# Minibinder design against a bacterial DinB-like domain-containing protein

Target sequence: MLHPYQELIDLLAETPRRLTALLEQAGSDGEGQRAQLARVVAHLAAVESLMRERILRMVAQDTPYFRAVDLSALAETTTSLREALDKLGHERGDTLTTLMTLSLKDWERPAIHERLGQVTVEDLVEQLVEHDRLHLEQVERLLAGQEVSWPPEPS

Starting binder sequence: FKELIKELEELQKKVKDWYIKYLIAQLIYAARMYNKAKSEEEKAEVMKEVKKRARALAEEVKAQQ

Structure prediction before any mutation:
């Protein structure tokens, strides 16, 4: 039996590798943007930690309650882009390992989100995939020298 | 595949590269599905996935050498 959520898992696995490839292709062209790029990548790692903790609680507890969080405030300022990339890779790797251990029933386990109402583990993974997409687009635009506003954050 | 899964879990603890850890997790999952399969037809289908994931792991390890 193929893993029924493999497409979502594959998308999550691609994000840190795609970020690394984009930054390598840019070389010195992205040098003036490195502080802002590091902030975006550090933010992804911080959101990752929150989402993984939520998923683990949903598996361990019966219908936990999640307060809405201002994710724009989760931007962790780290020292370098390299350190941020390394941290994101490690955080994403832990999430992927966790997701691969879940039973199919675990993916359907619910929580109550303050603003969204009932959500499942699958819903949170889908939100993380979309969050990755928006910030990948942000990084691509920054590397192209475009003016970029911070994208909307889920809660 | 009990012994293989145990060896992979020990290997996973020692690996530092996140992507290789992920590929090991994929292989462990497939091996567990094989152990749970009840018909020979299901076992054959899952074995194709086990082999695919074992090759992916081996190729990535070689690529990073």
């Amino acid at each position: 039996m193929l893993h029924p959520y493999q497409e979502l898992i594959d998308l999550l696995a691609e994000t840190p590798r795609r970020l690394t490839a984009l930054l390598e292709q840019a070389g010195s062209d992205g040098e003036g943007q490195r502080a802002q790029l590091a902030r975006v990548v550090a933010h992804l790692a911080a959101v990752e930690s929150l989402m993984r903790e939520r998923i683990l609680r949903m598996v361990a507890q019966d219908t936990p309650y999640f307060r809405a969080v201002d994710l724009s405030a989760l931007a962790e300022t780290t020292t370098s882009l390299r350190e941020a990339l390394d941290k994101l890779g490690h955080e994403r790797g832990d999430t992927l390992t966790t997701l691969m251990t879940l039973s199919l029933k675990d993916w359907e386990r619910p929580a109550i989100h303050e603003r969204l109402g009932q959500v499942t583990v699958e819903d949170l993974v889908e939100q993380l995939v979309e969050h990755d997409r928006l910030h990948l687009e942000q990084v691509e635009r920054l590397l192209a020298g475009q003016e970029v506003s911070w994208p909307p954050e889920p809660s | 595949f009990k012994e293989l899964i145990k060896e992979l879990e020990e290997l996973q603890k020692k690996v530092k590269d996140w992507y290789i850890k992920y590929l090991i997790a994929q292989l462990i999952y497939a091996a567990r599905m094989y152990n749970k399969a009840k018909s020979e037809e299901e076992k054959a289908e899952v074995m194709k996935e086990v082999k695919k994931r074992a090759r992916a792991l081996a190729e990535e390890v070689k690529a990073q050498q």

All structures and effects described here were predicted computationally and assessed at the binding interface, not measured.

## 1. W18R and R53E

Together, W18R and R53E made the modelled interaction far weaker than in the starting design, which remained the reference. Trp18, in binder helix 2, had rested against the target's Ala13, Pro16, Arg17, Gly89, Gly93 and Leu96, while Arg53, in helix 3, had hydrogen-bonded to target Gln6. The variant could not be placed reliably on the target. Losing a broad ring from a surface of small and nonpolar residues is a plausible cause, but neither substitution was tested alone.

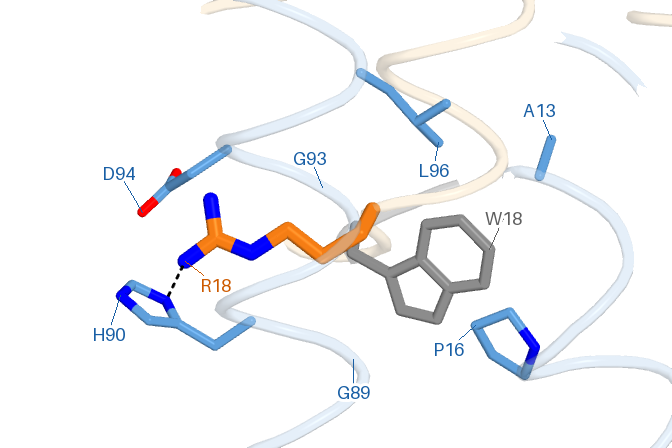
W18R, with the old side chain in gray, the new one in orange, and target residues including Ala13, Pro16 and Leu96 in blue. Each close-up shows one of several predicted models, with close polar atoms joined by dashes; the description keeps to bonds found in a majority of the models.

## 2. Y19W

Y19W left the modelled interaction essentially unchanged and was not kept. Binder Tyr19, in helix 2, had lain against target Arg17 and hydrogen-bonded to it. Tryptophan gave up that bond but touched both Arg17 and Ala13, while binder Glu60 lost its salt bridge to Arg17. The wider ring may have offset the lost polar contacts.

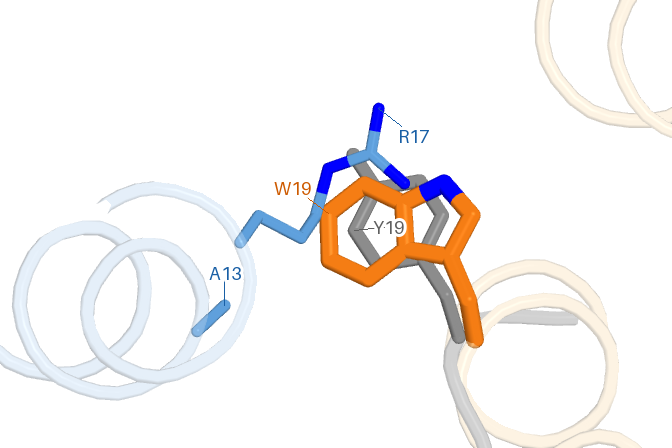
Y19W beside target Ala13 and Arg17.

## 3. Y22F

Y22F was computed to be favorable and became the reference. Removing the hydroxyl from this helix 2 ring cost its hydrogen bonds to target Gln6 and Asp10 but preserved its packing against Ile9, Ala13 and Leu96. Binder Gln26 now bonded to Gln6, and binder Val46 reached target Leu2. The site appeared to value the nonpolar ring, with the hydroxyl perhaps not repaying the cost of leaving water.

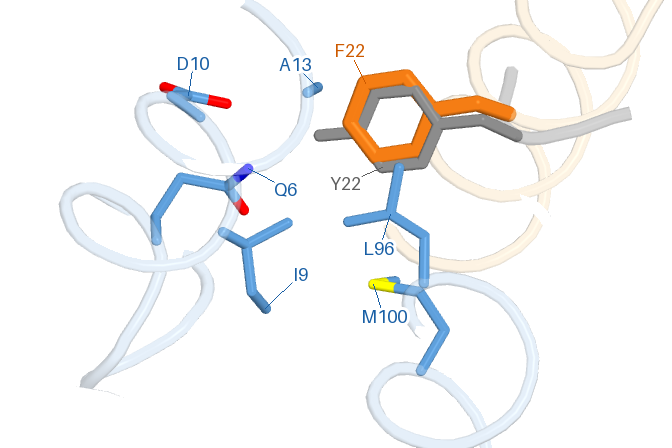
Y22F among target Gln6, Ile9, Asp10, Ala13 and Leu96.

## 4. Y29D and M33W

Pairing Y29D with M33W, both in helix 2, produced no clear computed change, and neither was retained. Binder Tyr29 had covered target Leu2, His3 and Met100, whereas aspartate reached only Met100. Tryptophan at position 33 added target Met1 to methionine's contact with Leu2. A loss and a gain may have cancelled, or both may have mattered little.

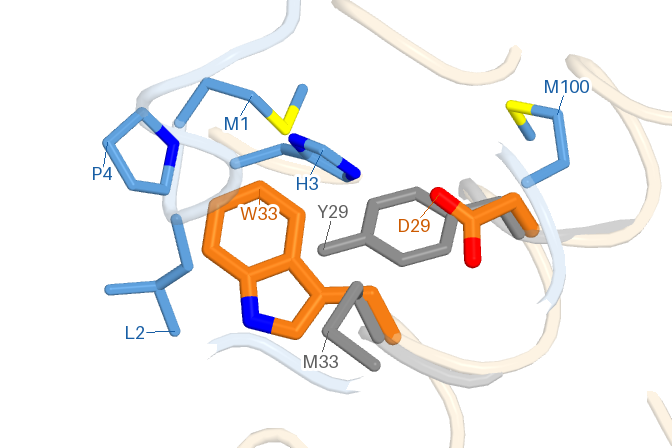
Y29D and M33W near target Met1, Leu2, His3 and Met100.

## 5. Y29H

With Y29H the modelled interaction weakened, so tyrosine stayed. The smaller, more polar ring kept target Met100 but lost Leu2 and His3. Binder Arg53 also traded its hydrogen bond to target Gln6 for a salt bridge with Asp10. The lost packing was an incomplete explanation, since aspartate had shed the same contacts in variant 4, albeit alongside another substitution.

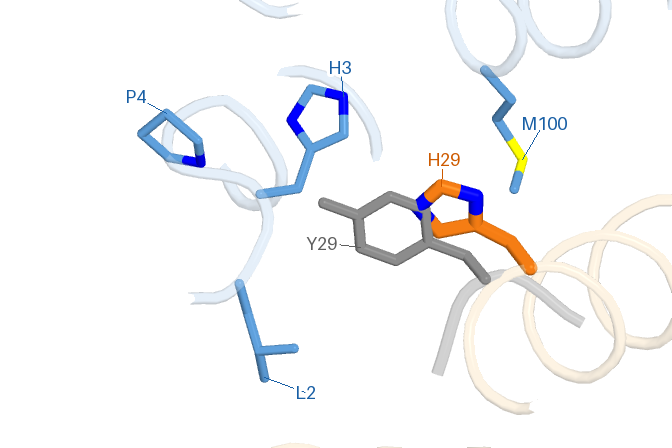
Y29H near target Leu2, His3 and Met100.

## 6. Y19K

Y19K proved unfavorable in the prediction and was dropped. Tyrosine had leaned on target Arg17, but lysine found no lasting partner. Binder Trp18, Gln26 and Val46 each lost contact with part of the target, although binder Lys21 gained a salt bridge to target Asp94. A flexible, positive side chain was probably a poor replacement for a ring beside the positive Arg17.

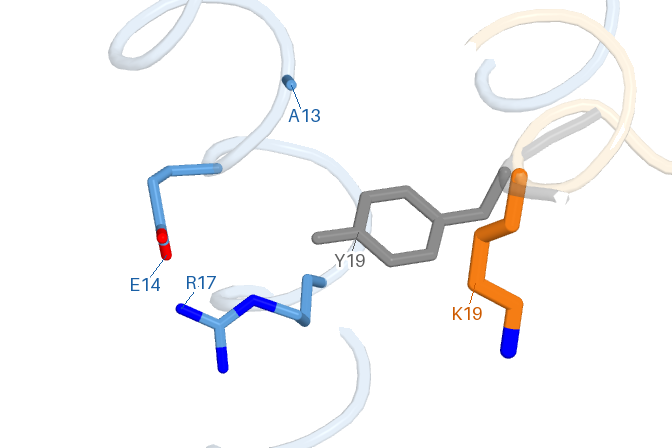
Y19K near target Ala13, Glu14 and Arg17.

## 7. Q26K and R53Q

The modelled interaction grew stronger with Q26K and R53Q, and both entered the reference. The original residues had each hydrogen-bonded to target Gln6. Lys26, in helix 2, instead formed a salt bridge with target Asp10 and still touched Met100, while Gln53 made no consistent contact. Binder Phe22 and Ala25 also settled against Met100. The new charge pair was a reasonable explanation, but the two substitutions' contributions could not be separated.

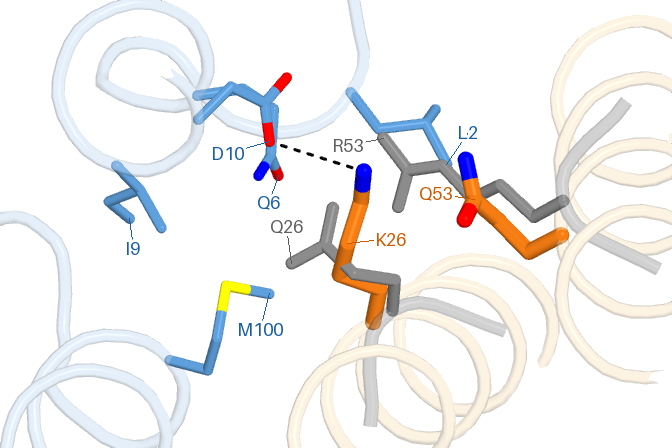
Q26K and R53Q with target Gln6, Asp10 and Met100.

## 8. A25L

A25L strengthened the modelled interaction and was carried forward. Alanine, in binder helix 2, had touched target Met100; leucine reached Thr97, and binder Lys26 lost its contact with Met100. The larger nonpolar side chain probably filled space against this target helix that a methyl group had left open.

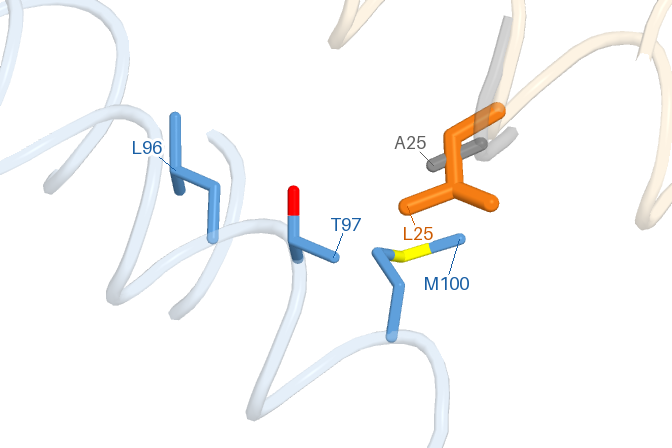
A25L facing target Leu96, Thr97 and Met100.

## 9. Y29Q

Y29Q was computed to be unfavorable, leaving the reference as it was. Glutamine touched target Met100 and hydrogen-bonded to its backbone, but abandoned tyrosine's contacts with Leu2 and His3. As with histidine, a polar group may have been costly to tuck beside Met100, even with a bonding partner.

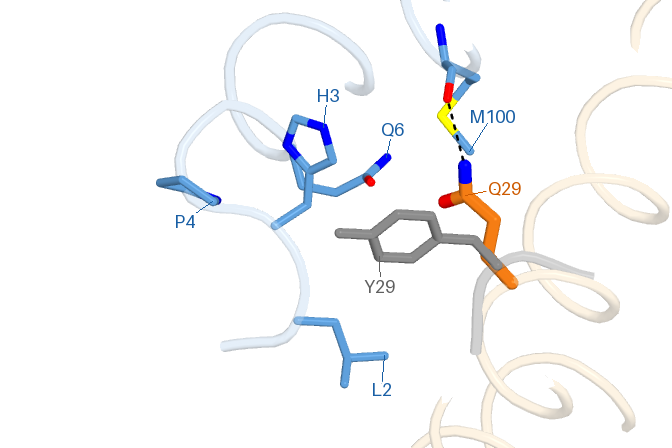
Y29Q near target Leu2, His3 and Met100.

## 10. Y29A

Y29A made little difference to the modelled interaction and was not adopted. Alanine only grazed target Leu2 and Met100 and lost His3, while binder Lys26 replaced Val46 against Leu2. Tyrosine's packing thus appeared dispensable, suggesting that histidine and glutamine had suffered from what they introduced more than from what they removed.

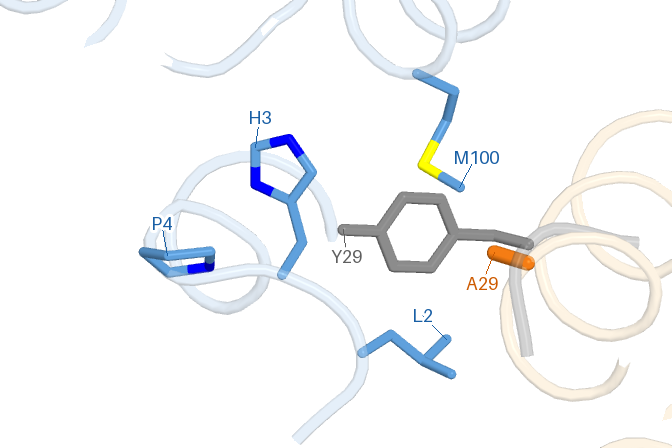
Y29A near target Leu2, His3 and Met100.

## 11. M33F

The computed effect of M33F was neutral, and methionine was retained. Both side chains touched target Leu2, in the N-terminal loop. An aromatic ring apparently offered nothing extra where a flexible nonpolar chain already made the same contact.

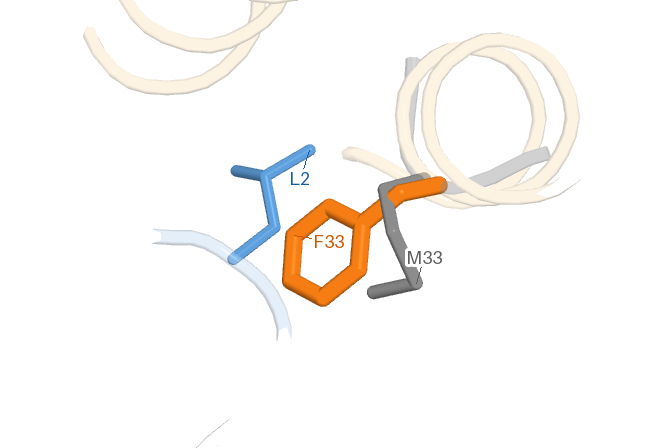
M33F beside target Leu2.

## 12. E60W

E60W weakened the modelled interaction sharply and was discarded. Glu60, in binder helix 3, had formed a salt bridge with target Arg17. Tryptophan simply lay against that arginine, and binder Tyr19 regained its hydrogen bond to it. Charge complementarity probably mattered, but variant 2 had lost the same bridge without penalty, so removing the acid altogether or adding bulk may have been the greater problem.

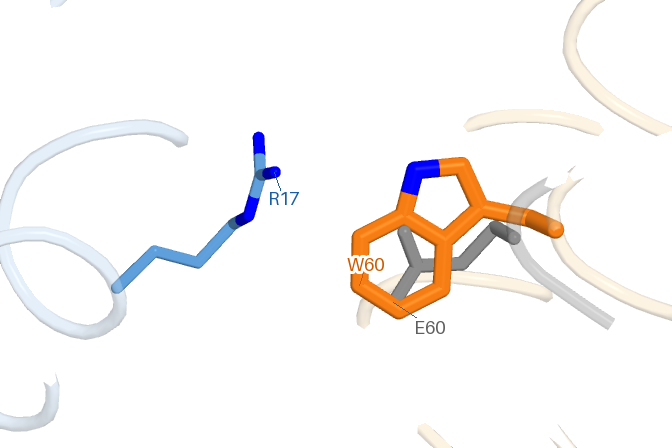
E60W beside target Arg17.

## 13. Y29F

With Y29F, the modelled interaction held about level, and the reference stood. Phenylalanine kept target Met100 but not Leu2 or His3. Binder Lys26 and Gln53 moved against Leu2 as Val46 left it. Like alanine, this nonpolar replacement was tolerated, perhaps because other binder residues could cover Leu2.

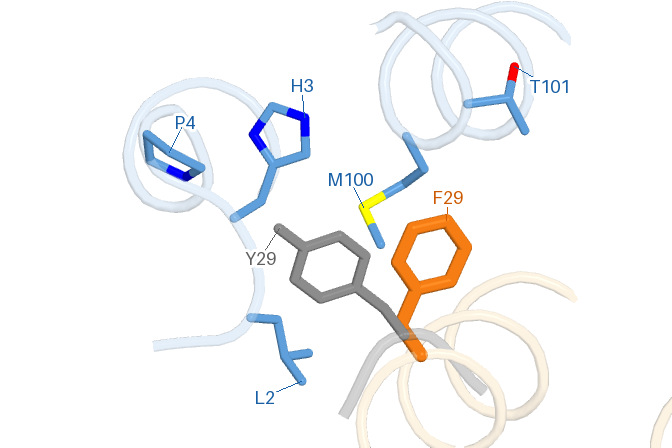
Y29F near target Leu2, His3 and Met100.

## 14. V46R

V46R yielded a stronger modelled interaction and became the reference. Valine, in binder helix 3, had touched target Leu2, whereas arginine hydrogen-bonded to the backbone of Met1. Binder Lys26 and Gln53 gained contact with Leu2, and Met33 lost it. The long hydrogen-bond donor may have helped hold the target's N-terminal loop where those neighbors could meet it.

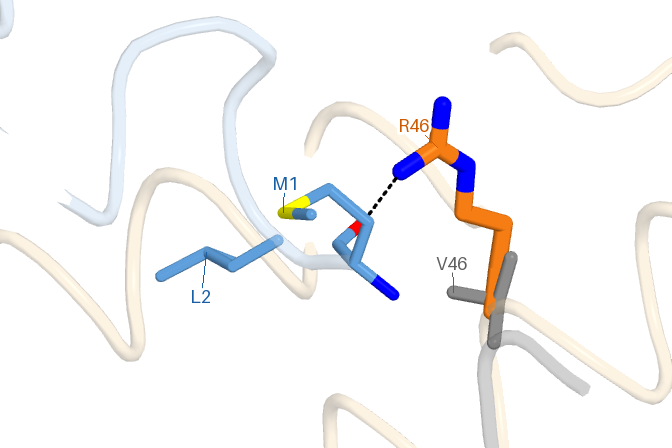
V46R beside target Met1 and Leu2.

## 15. Y19E

Y19E was computed to be strongly unfavorable and was set aside. Glutamate replaced tyrosine's packing on target Arg17 with a salt bridge, but binder Glu60 lost its own bridge to that residue. The two acids may have competed for the arginine, and nearby target Glu14 may have repelled the new charge. With lysine also unfavorable and tryptophan tolerated, position 19 appeared to prefer a ring to either charge.

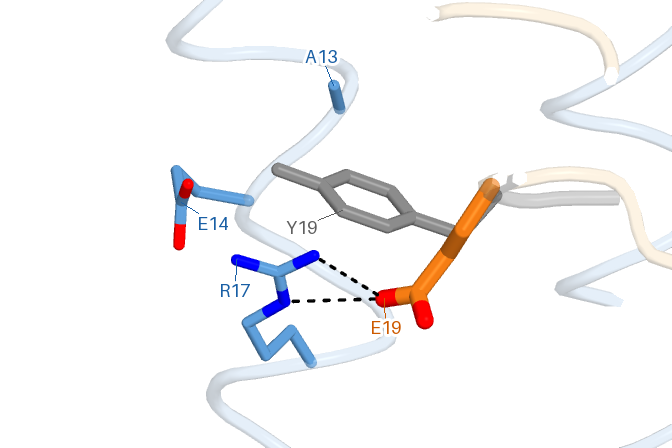
Y19E near target Ala13, Glu14 and Arg17.

## 16. R46E

The modelled interaction became weaker with R46E, so arginine stayed. Glutamate also hydrogen-bonded to the backbone of target Met1, and packed against that residue, but binder Lys26 and Gln53 lost Leu2. A bond to Met1 was evidently not enough; arginine's reach or charge may have supported a better arrangement of the loop.

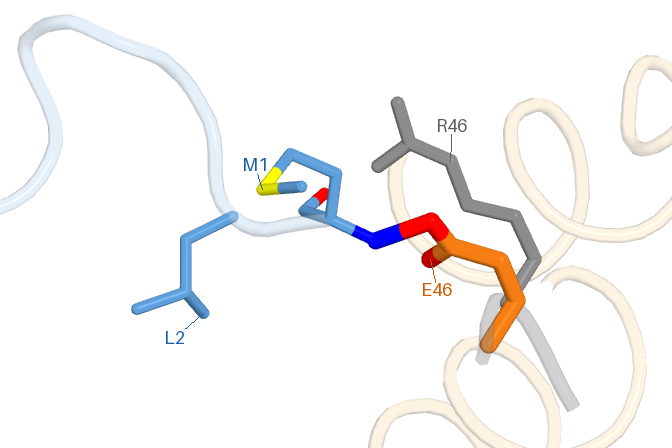
R46E beside target Met1 and Leu2.

## 17. Y29W

Y29W was unfavorable in the calculation and was not kept. Tryptophan preserved tyrosine's contacts with target Leu2, His3 and Met100 and added a hydrogen bond to the Leu2 backbone. These contacts did not explain the decline, though the larger ring may have been awkward to accommodate.

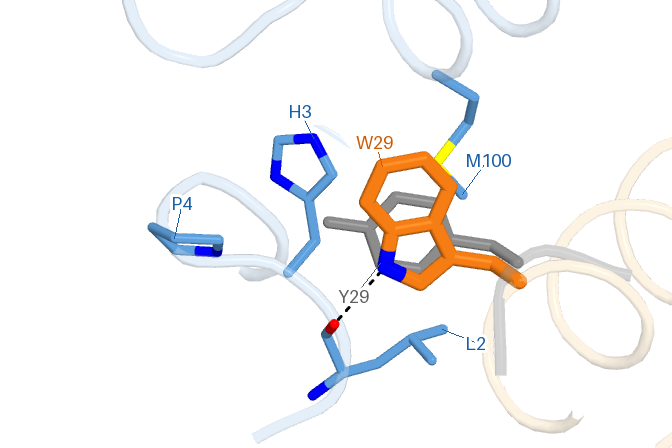
Y29W near target Leu2, His3 and Met100.

## The resulting design

The best design was variant 14, carrying Y22F, A25L, Q26K, V46R and R53Q. Its modelled interaction was far stronger than that of the starting design, and its interface was predicted with confidence.

Final binder sequence: FKELIKELEELQKKVKDWYIKFLILKLIYAARMYNKAKSEEEKAERMKEVKKQARALAEEVKAQQ

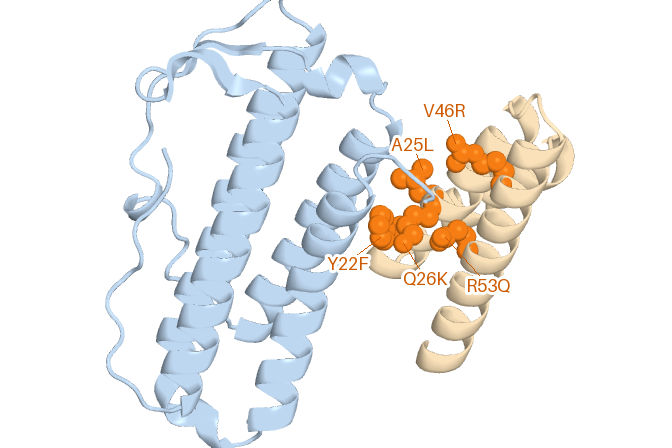
The whole final complex, with the target in pale blue, the binder in pale orange, and side chains that differ from the start as orange spheres.

## What the predictions favor on this target

The predictions favored a largely nonpolar face on binder helix 2. Trp18 spread across the target surface around Pro16, Gly89 and Gly93, although its contribution was never isolated. Position 22 preferred phenylalanine to tyrosine against target Ile9, Ala13 and Leu96. Position 25 preferred leucine to alanine, meeting target Thr97 and, in the final model, Met100.

Around that core, target Arg17 was best served by an aromatic ring at binder position 19 and glutamate at 60. Lys26, favored together with Gln53, paired with target Asp10. Arginine at 46 suited the backbone of target Met1, with binder Lys26, Glu49 and Gln53 gathered around Leu2. Positions 29 and 33 offered no computed gain: tyrosine, phenylalanine and alanine were comparable at 29, as were methionine and phenylalanine at 33.

The predictions argued against lysine or glutamate at 19, tryptophan at 60, glutamate at 46, histidine, glutamine or tryptophan at 29, and the combination of W18R with R53E. A new hydrogen bond or salt bridge was no guarantee of stronger predicted binding, particularly when it displaced packing or another residue's partner.